A methionine in a loop near the target's C-terminus gave this site its character, offering a flexible, nonpolar side chain beside a strand surface rich in hydrophobic residues. The target was a cupin from Caulobacter, possibly one domain of a larger protein, and its partner was a helical minibinder of 92 residues. All structures here were models, and the effects on binding were estimated from them without any experimental test.

Target sequence: MFRTALLVSSAFAASAALAQGAPVATPRGSFTATNSGQPIMPPAGPVQVTVQTVTFAAGAVLPAHRHPYTRYGYVLSGRIRVDNLGTGQSEVFATGQPVIEAIGQWHSGTALEPTTLLVIDQVPPGQGNIEMKPR

Starting binder sequence: MEDEEDKESSKKSDAREIAHSLISYLKNVGNVELVMEFVRSLNDEDVKYFLKVIEKAKKKEKDEKFRKLLEELIKKVKKLLRRRRRRRRRRR

Predicted complex (target, then binder):
Amino acid sequence: MFRTALLVSSAFAASAALAQGAPVATPRGSFTATNSGQPIMPPAGPVQVTVQTVTFAAGAVLPAHRHPYTRYGYVLSGRIRVDNLGTGQSEVFATGQPVIEAIGQWHSGTALEPTTLLVIDQVPPGQGNIEMKPR
Amino acid sequence: MEDEEDKESSKKSDAREIAHSLISYLKNVGNVELVMEFVRSLNDEDVKYFLKVIEKAKKKEKDEKFRKLLEELIKKVKKLLRRRRRRRRRRR
């Protein structure tokens, strides 16, 4: 009963579902904007959806790049810092957090500990979704 | 001469940072195709520089597993450069 009862209220239905063997749904977020506040604008036409998991060792750094199309991430485990080079903002994402990646904005990433991401791309067929920052 | 040195120094610094990050990424993910996703976004000059760096890294690498990953990456980067050369010739 301790003060965790209030936070468990959103998981209250989940606890009842487990007791009855029913499916359990745990919300992880609902978004209309990217990490940087842009509207989420998927490609207008048909897309190829690519799903992959990526594991980073602690301290791994991705060079500056951008995604011309939508990319959704989810931290399966760990902690990663994303530095948006256009806005100057930094954000840390940890286990259980979705990452609604900025579209078309230069950024870099640093794994602050061993990190595994689920990554889902929506891209017009035949297109890549990474552009390295030019000089 | 000063402009050329500044331009070369700045370009080499950027290319070195890119190469370091991609080698770290390869070690982290153990999957050459994931690294190639980034490499394909680079211009020819940066890809050629990266090739030199990974060839040198392979020669110094003591871990046999990672050395084989570098070998595979080298093969794919060379293939990318050959494919880009053929595309330029067709535009003639």
């Amino acid at each position: 009963m301790f003060r965790t009862a209030l936070l468990v209220s959103s998981a209250f239905a989940a606890s009842a579902a487990l007791a009855q063997g029913a499916p359990v749904a745990t919300p992880r977020g609902s978004f209309t904007a990217t990490n940087s506040g842009q509207p989420i604008m998927p490609p207008a036409g048909p897309v190829q959806v690519t799903v992959q998991t990526v594991t980073f060792a602690a301290g791994a750094v991705l060079p500056a790049h951008r995604h011309p199309y939508t990319r959704y991430g989810y931290v399966l485990s760990g902690r990663i810092r994303v530095d948006n080079l256009g806005t100057g903002q930094s954000e840390v994402f940890a286990t259980g957090q979705p990452v609604i990646e900025a579209i078309g904005q230069w950024h870099s990433g640093t794994a602050l500990e061993p990190t595994t991401l689920l990554v889902i791309d929506q891209v017009p067929p035949g297109q890549g979704n990474i552009e390295m920052k030019p000089r | 001469m000063e402009d050329e040195e500044d331009k070369e120094s700045s370009k080499k610094s950027d290319a070195r940072e890119i190469a370091h990050s991609l080698i770290s990424y390869l070690k982290n993910v153990g999957n050459v195709e994931l690294v190639m996703e980034f490499v394909r976004s680079l211009n020819d000059e940066d890809v050629k520089y990266f090739l030199k760096v990974i060839e040198k890294a392979k020669k110094k690498e003591k871990d046999e597993k990672f050395r084989k990953l570098l070998e595979e990456l080298i093969k794919k980067v060379k293939k990318l450069l050959r494919r880009r050369r053929r595309r330029r010739r067709r535009r003639r």

That methionine, Met132, was met at the outset by the binder's Ile18, Phe38, Ser41 and Leu42. The binder's first helix ran past the target's Arg135, Pro63 and Leu62 to the segment from Thr55 to Ala60, while its second helix faced target Arg71, His65 and Ile130. Each trial altered the working design, meaning the best binder up to that point.

Against the target, the p.Phe38Gln variant was predicted to perform on par with the working design, but it bound in a different pose. Phe38, in the second helix, had rested against target Leu62, His65, Ile130 and Met132. The polar glutamine instead hydrogen-bonded to target Arg79, Ala94 and Gln97. The tie therefore did not show that glutamine suited the original patch, and Phe38 stayed.

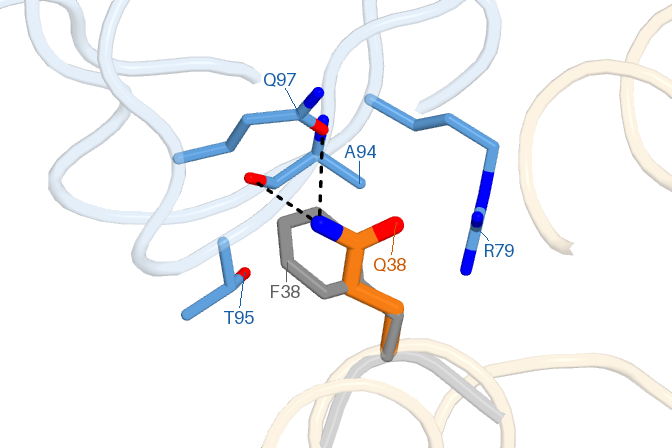
The p.Phe38Gln edit near target Arg79, Ala94 and Gln97, with the old binder laid onto the new pose (old side chain gray, new one orange, target residues blue). Here and below, any dashes link polar atoms that lie close in one sampled model; the description keeps to bonds found in a majority of the models.

What p.Asp14Gln produced was weaker predicted binding. Asp14, in the first helix, had lain against target Arg135, and the variant could not be placed reliably on the target. Losing a negative charge near the arginine may have mattered, although no salt bridge had been modelled there. The edit was dropped.

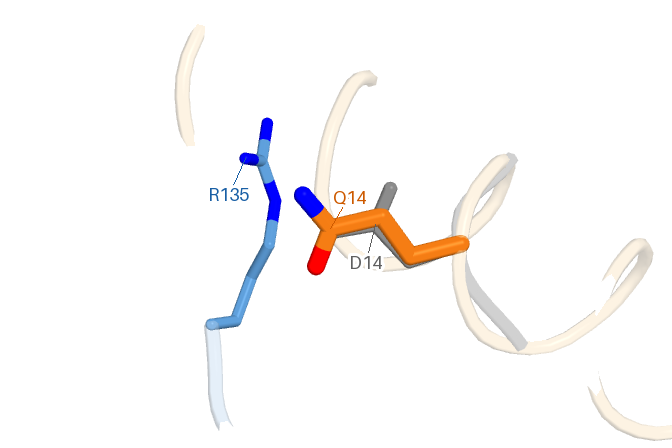
The p.Asp14Gln edit near target Arg135, with the variant laid onto the earlier pose.

With p.Ser21Ile/p.Val29Ala/p.Ser41Ala in place, the binder was expected to bind worse, and no dependable pose emerged. Ser21 had touched target Pro63, Val29 had grazed Val54 and Thr55, and Ser41 had hydrogen-bonded to the backbone of Met132. Alanine lacks the hydroxyl for such a bond, but no single edit could be blamed, and all were discarded.

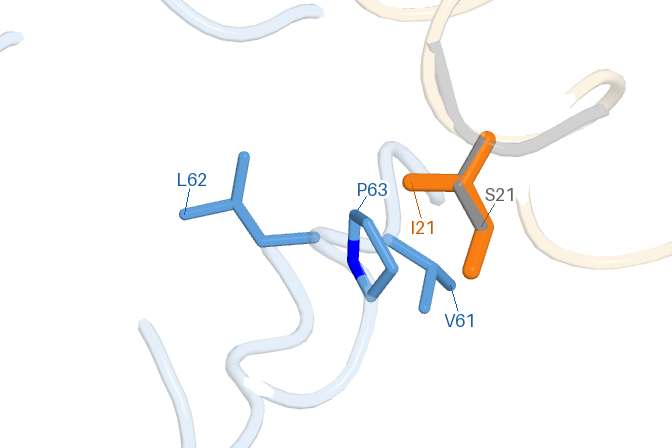
The p.Ser21Ile edit near target Val61, Leu62 and Pro63, with the variant laid onto the earlier pose.

The p.Asn28Val variant performed worse than the working design in the prediction, leaving its position on the target uncertain. Asn28, late in the first helix, had hydrogen-bonded to the backbone of target Thr55, Phe56 and Ala57. Valine branches close to its own main chain and may have been awkward so near the target's. It was not kept.

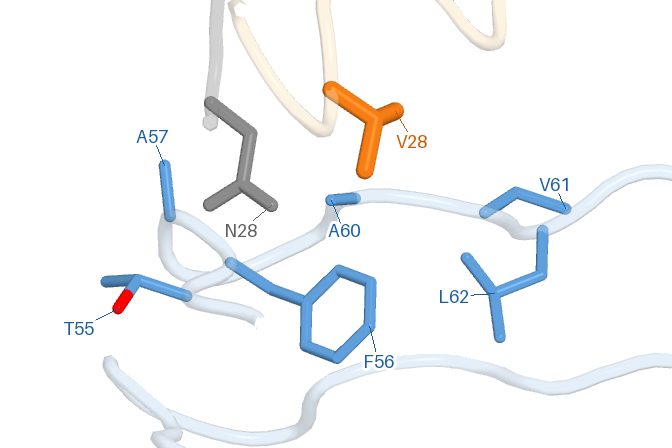
The p.Asn28Val edit near target Thr55, Phe56, Ala57 and Ala60.

Weaker predicted binding also followed p.Glu37Asn, again without a trustworthy pose. Glu37, in the second helix, had formed a salt bridge with target Arg71 and leaned on Ile130, though it also lay near the like charge of Asp121. The shorter, neutral asparagine presumably forfeited more in attraction than it spared in repulsion, so glutamate remained.

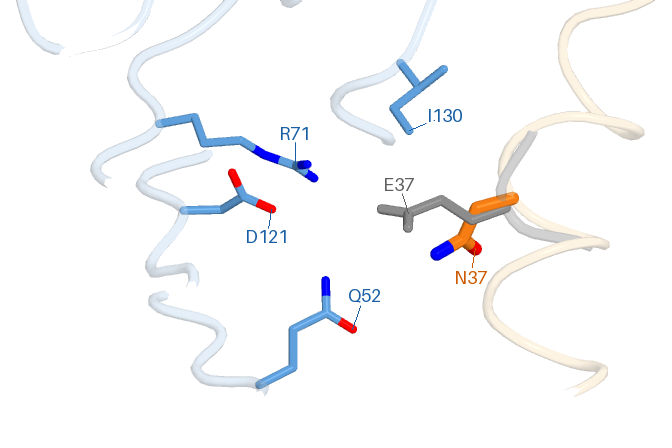
The p.Glu37Asn edit near target Arg71, Asp121 and Ile130, with the variant laid onto the earlier pose.

With p.Ser21Glu in place, the binder was predicted to bind far better. Serine at this first-helix position had simply lain against target Pro63. Glutamate preserved that contact and reached Arg135 to form a salt bridge, while the binder's Val29 settled against target Phe56. A long acidic side chain apparently suited both neighbors, offering methylene groups to the proline and a carboxylate to the arginine. This variant became the working design.

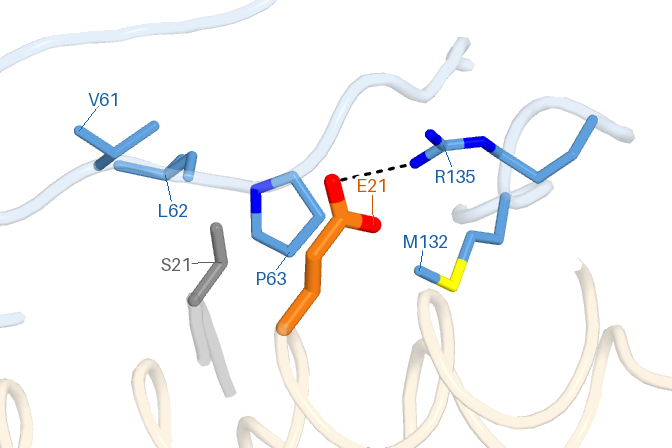
The p.Ser21Glu edit near target Pro63, Met132 and Arg135.

Against the target, the p.Leu34Phe variant was computed to perform worse than the working design. Leu34, in the second helix, had packed against target Val54, and the larger ring touched Gln52 as well. The added contact did not explain the decline, and leucine was retained.

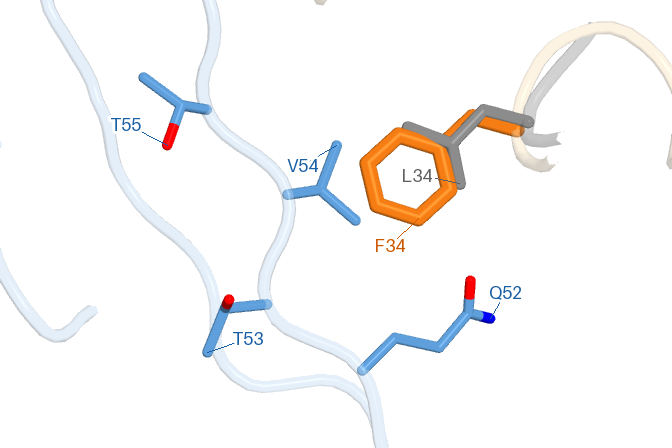
The p.Leu34Phe edit near target Gln52 and Val54.

What p.Tyr25Ile produced was weaker modelled binding. Isoleucine met target Leu62 and Pro63 from the first helix, as tyrosine had, but other contacts shifted. Binder Asn28, Glu37 and Phe38 gained interactions with target Ala57, Arg71 and Leu62, respectively. Meanwhile Leu34 left target Val54, and Ser41 lost both Glu131 and its hydrogen bond to Met132. The loosening around Ser41 may have outweighed the gains, and the edit was set aside.

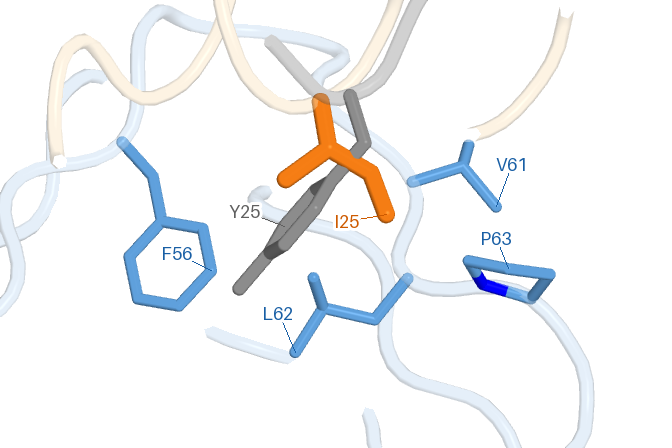
The p.Tyr25Ile edit near target Leu62 and Pro63.

With p.Glu2Met in place, the binder was expected to bind about as before. Neither residue at this N-terminal position made lasting contact with the target, and the edit was not adopted.

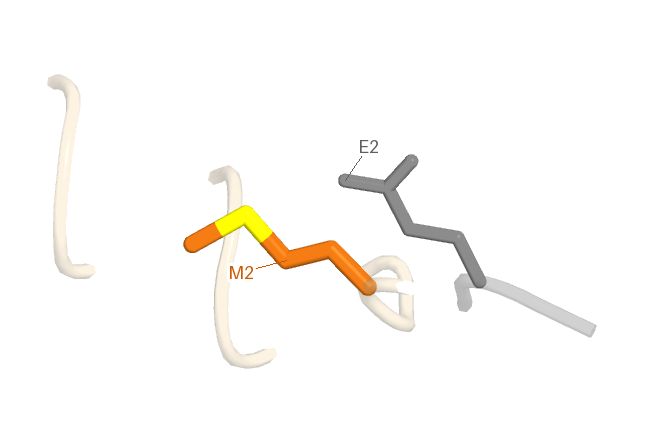
The p.Glu2Met edit, with no target residue close enough to be drawn.

The p.Asp46Glu variant likewise performed on par with the working design in the prediction. It lengthened an acidic side chain in the third helix that had no stable partner on the target before or after. Aspartate stayed.

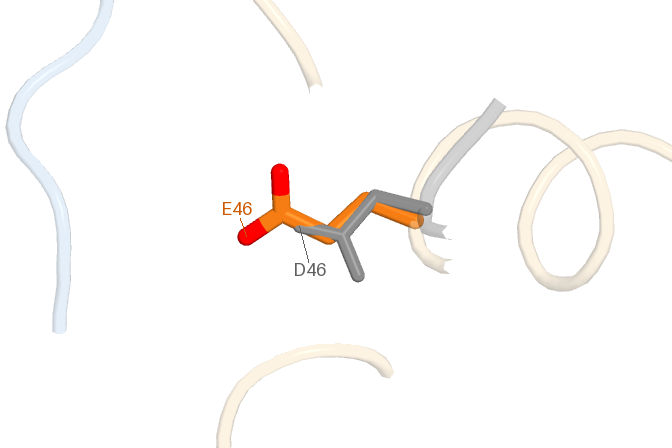
The p.Asp46Glu edit, with no target residue near enough to show.

What p.Tyr25Leu/p.Leu42Ile/p.Arg83Glu produced was tighter predicted binding. Leu25 kept tyrosine's contact with target Leu62 but not with Pro63. Ile42, in the loop after the second helix, lay against target Met132 as leucine had, and position 83 in the fourth helix stayed clear of the interface. Binder Glu21 gained contact with Met132 and Phe38 with Leu62, and Asn28 made a main-chain hydrogen bond to Ala57, although Leu34 slipped from Val54. The credit could not be divided among the edits, which entered the working design together.

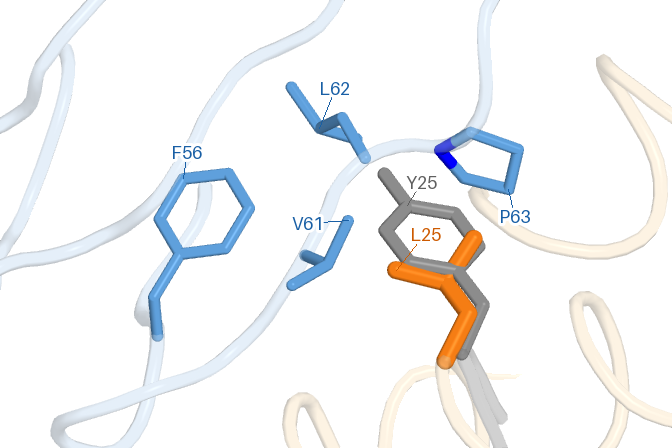
The p.Tyr25Leu edit near target Phe56, Leu62 and Pro63.

With p.Glu17Asp in place, predicted binding was essentially the same. Both acids only brushed target Arg135 from the first helix, so their length seemed to matter little. Glu17 was retained.

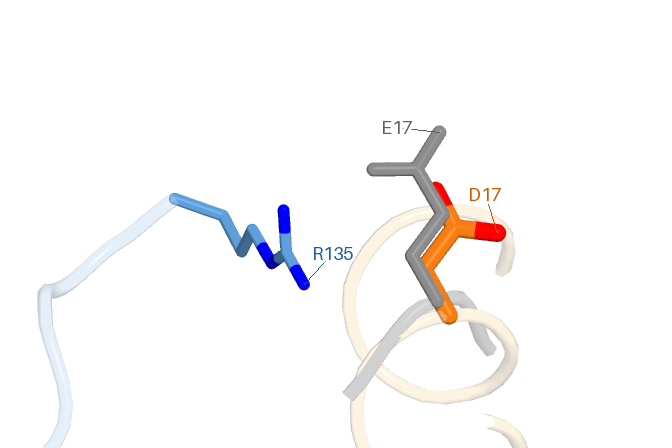
The p.Glu17Asp edit near target Arg135.

Against the target, the p.Asp14Ser/p.Glu17Phe/p.Ser41Arg variant was predicted to perform far worse than the working design, and it found no reliable pose. It removed negative charges near target Arg135 and put a long, positive side chain where Ser41 had fitted against Glu131 and the Met132 backbone. Lost attraction, crowding or both could have been responsible. None of these edits went forward.

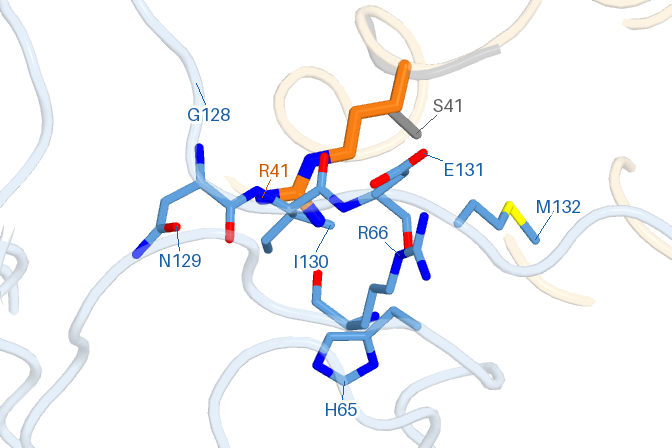
The p.Ser41Arg edit near target Ile130, Glu131 and Met132, with the variant laid onto the earlier pose.

A return to p.Leu34Phe, now in the updated working design, left predicted binding about unaltered. Leu34 had only skimmed target Val54, Leu62 and Ile130, whereas phenylalanine packed against Val54, Phe56 and Leu62. The binder's Leu25 lost Leu62, however, so one hydrophobic contact may simply have replaced another. The edit was not taken up.

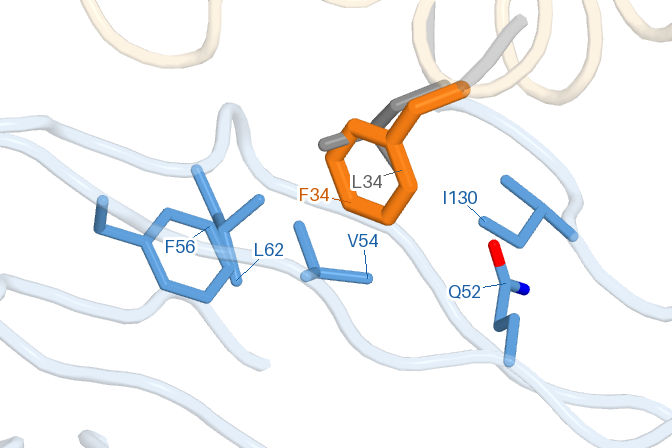
The p.Leu34Phe edit near target Val54, Phe56 and Leu62.

With p.Asn28Gly in place, the binder was expected to bind better. Glycine gave up asparagine's contact with target Ala60 but kept the main-chain hydrogen bond to Ala57, and binder Leu25 now reached Pro63. Taken with the earlier valine result, this suggested that a close backbone approach counted for more here than side-chain packing. The edit joined the working design.

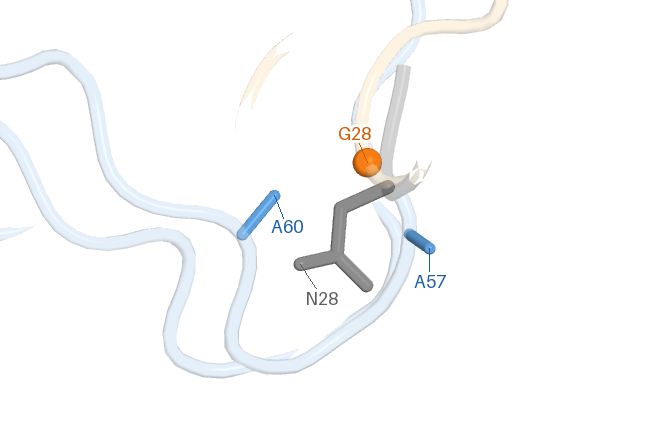
The p.Asn28Gly edit near target Ala57 and Ala60.

The p.Val29Thr/p.Leu34Phe/p.Arg89Lys variant performed on par with the working design in the prediction. Threonine, similar in shape to valine, maintained the contact with target Phe56, and Phe34 again covered Val54, Phe56 and Leu62. Position 89, in the fourth helix, did not engage the target. The fuller packing brought no evident benefit, and the set was left behind.

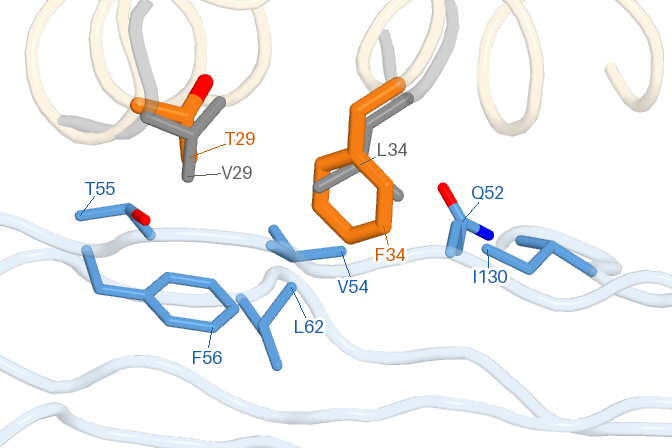
The p.Leu34Phe and p.Val29Thr edits near target Val54, Phe56 and Leu62.

What p.Arg82Lys produced was unaltered predicted binding. One basic residue replaced another in the fourth helix, and neither held any contact with the target. Arginine stayed.

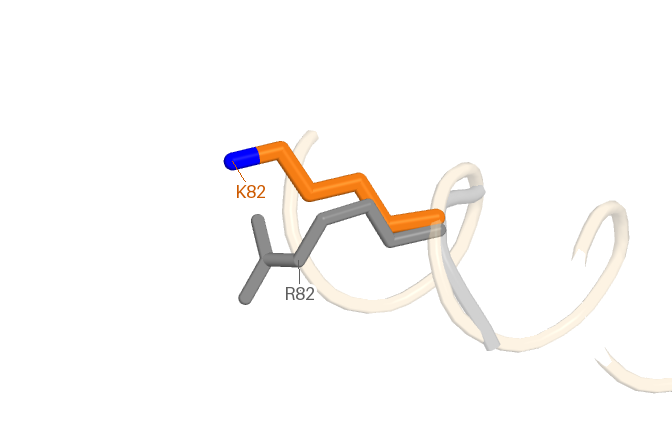
The p.Arg82Lys edit, with no target residue within drawing range.

With p.Phe38Ile in place, the binder was predicted to bind far worse and had no convincing pose. The phenylalanine ring had spanned target Leu62, Pro63, His65, Ile130 and Met132. Isoleucine is hydrophobic too, but was probably too compact to bridge that patch. Like glutamine before it, it did not preserve the original arrangement, and it was rejected.

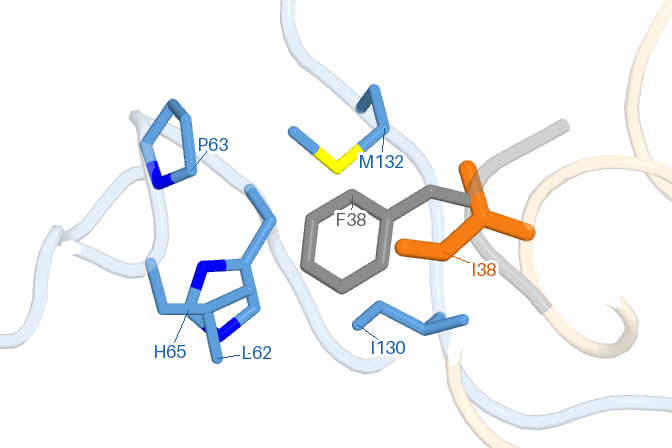
The p.Phe38Ile edit near target Leu62, Pro63, His65, Ile130 and Met132.

The best design overall thus carried p.Ser21Glu/p.Tyr25Leu/p.Asn28Gly/p.Leu42Ile/p.Arg83Glu. It was predicted to bind far better than the starting binder, and its interface was modelled with confidence.

Final binder sequence: MEDEEDKESSKKSDAREIAHELISLLKGVGNVELVMEFVRSINDEDVKYFLKVIEKAKKKEKDEKFRKLLEELIKKVKKLLRERRRRRRRRR

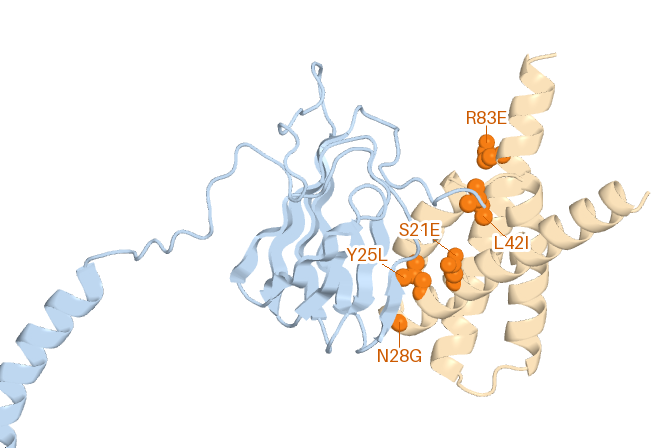
The whole final complex, with the target pale blue, the binder pale orange and the side chains that differ from the start as orange spheres.

The predictions favored a hydrophobic center bordered by acidic side chains. At the center, the binder's aromatic Phe38 bridged target Leu62, Pro63, His65, Ile130 and Met132, while binder Ile18, Leu22 and Ile42 gathered around the methionine. Binder Leu25 covered target Leu62 and Pro63, and Val29 met Phe56. At the border, a long acid at binder position 21, the clearest single gain, paired with target Arg135 alongside Asp14, and Glu37 paired with target Arg71. Small residues appeared to suit the places where the target's backbone was the partner: Gly28 at Ala57 and, less certainly because it was never changed alone, Ser41 at Met132.

The models argued against replacing Phe38, neutralizing Asp14 or Glu37, and placing valine at position 28 or isoleucine at position 25. A larger ring at position 34 never improved predicted binding, and single edits away from the interface made no appreciable difference.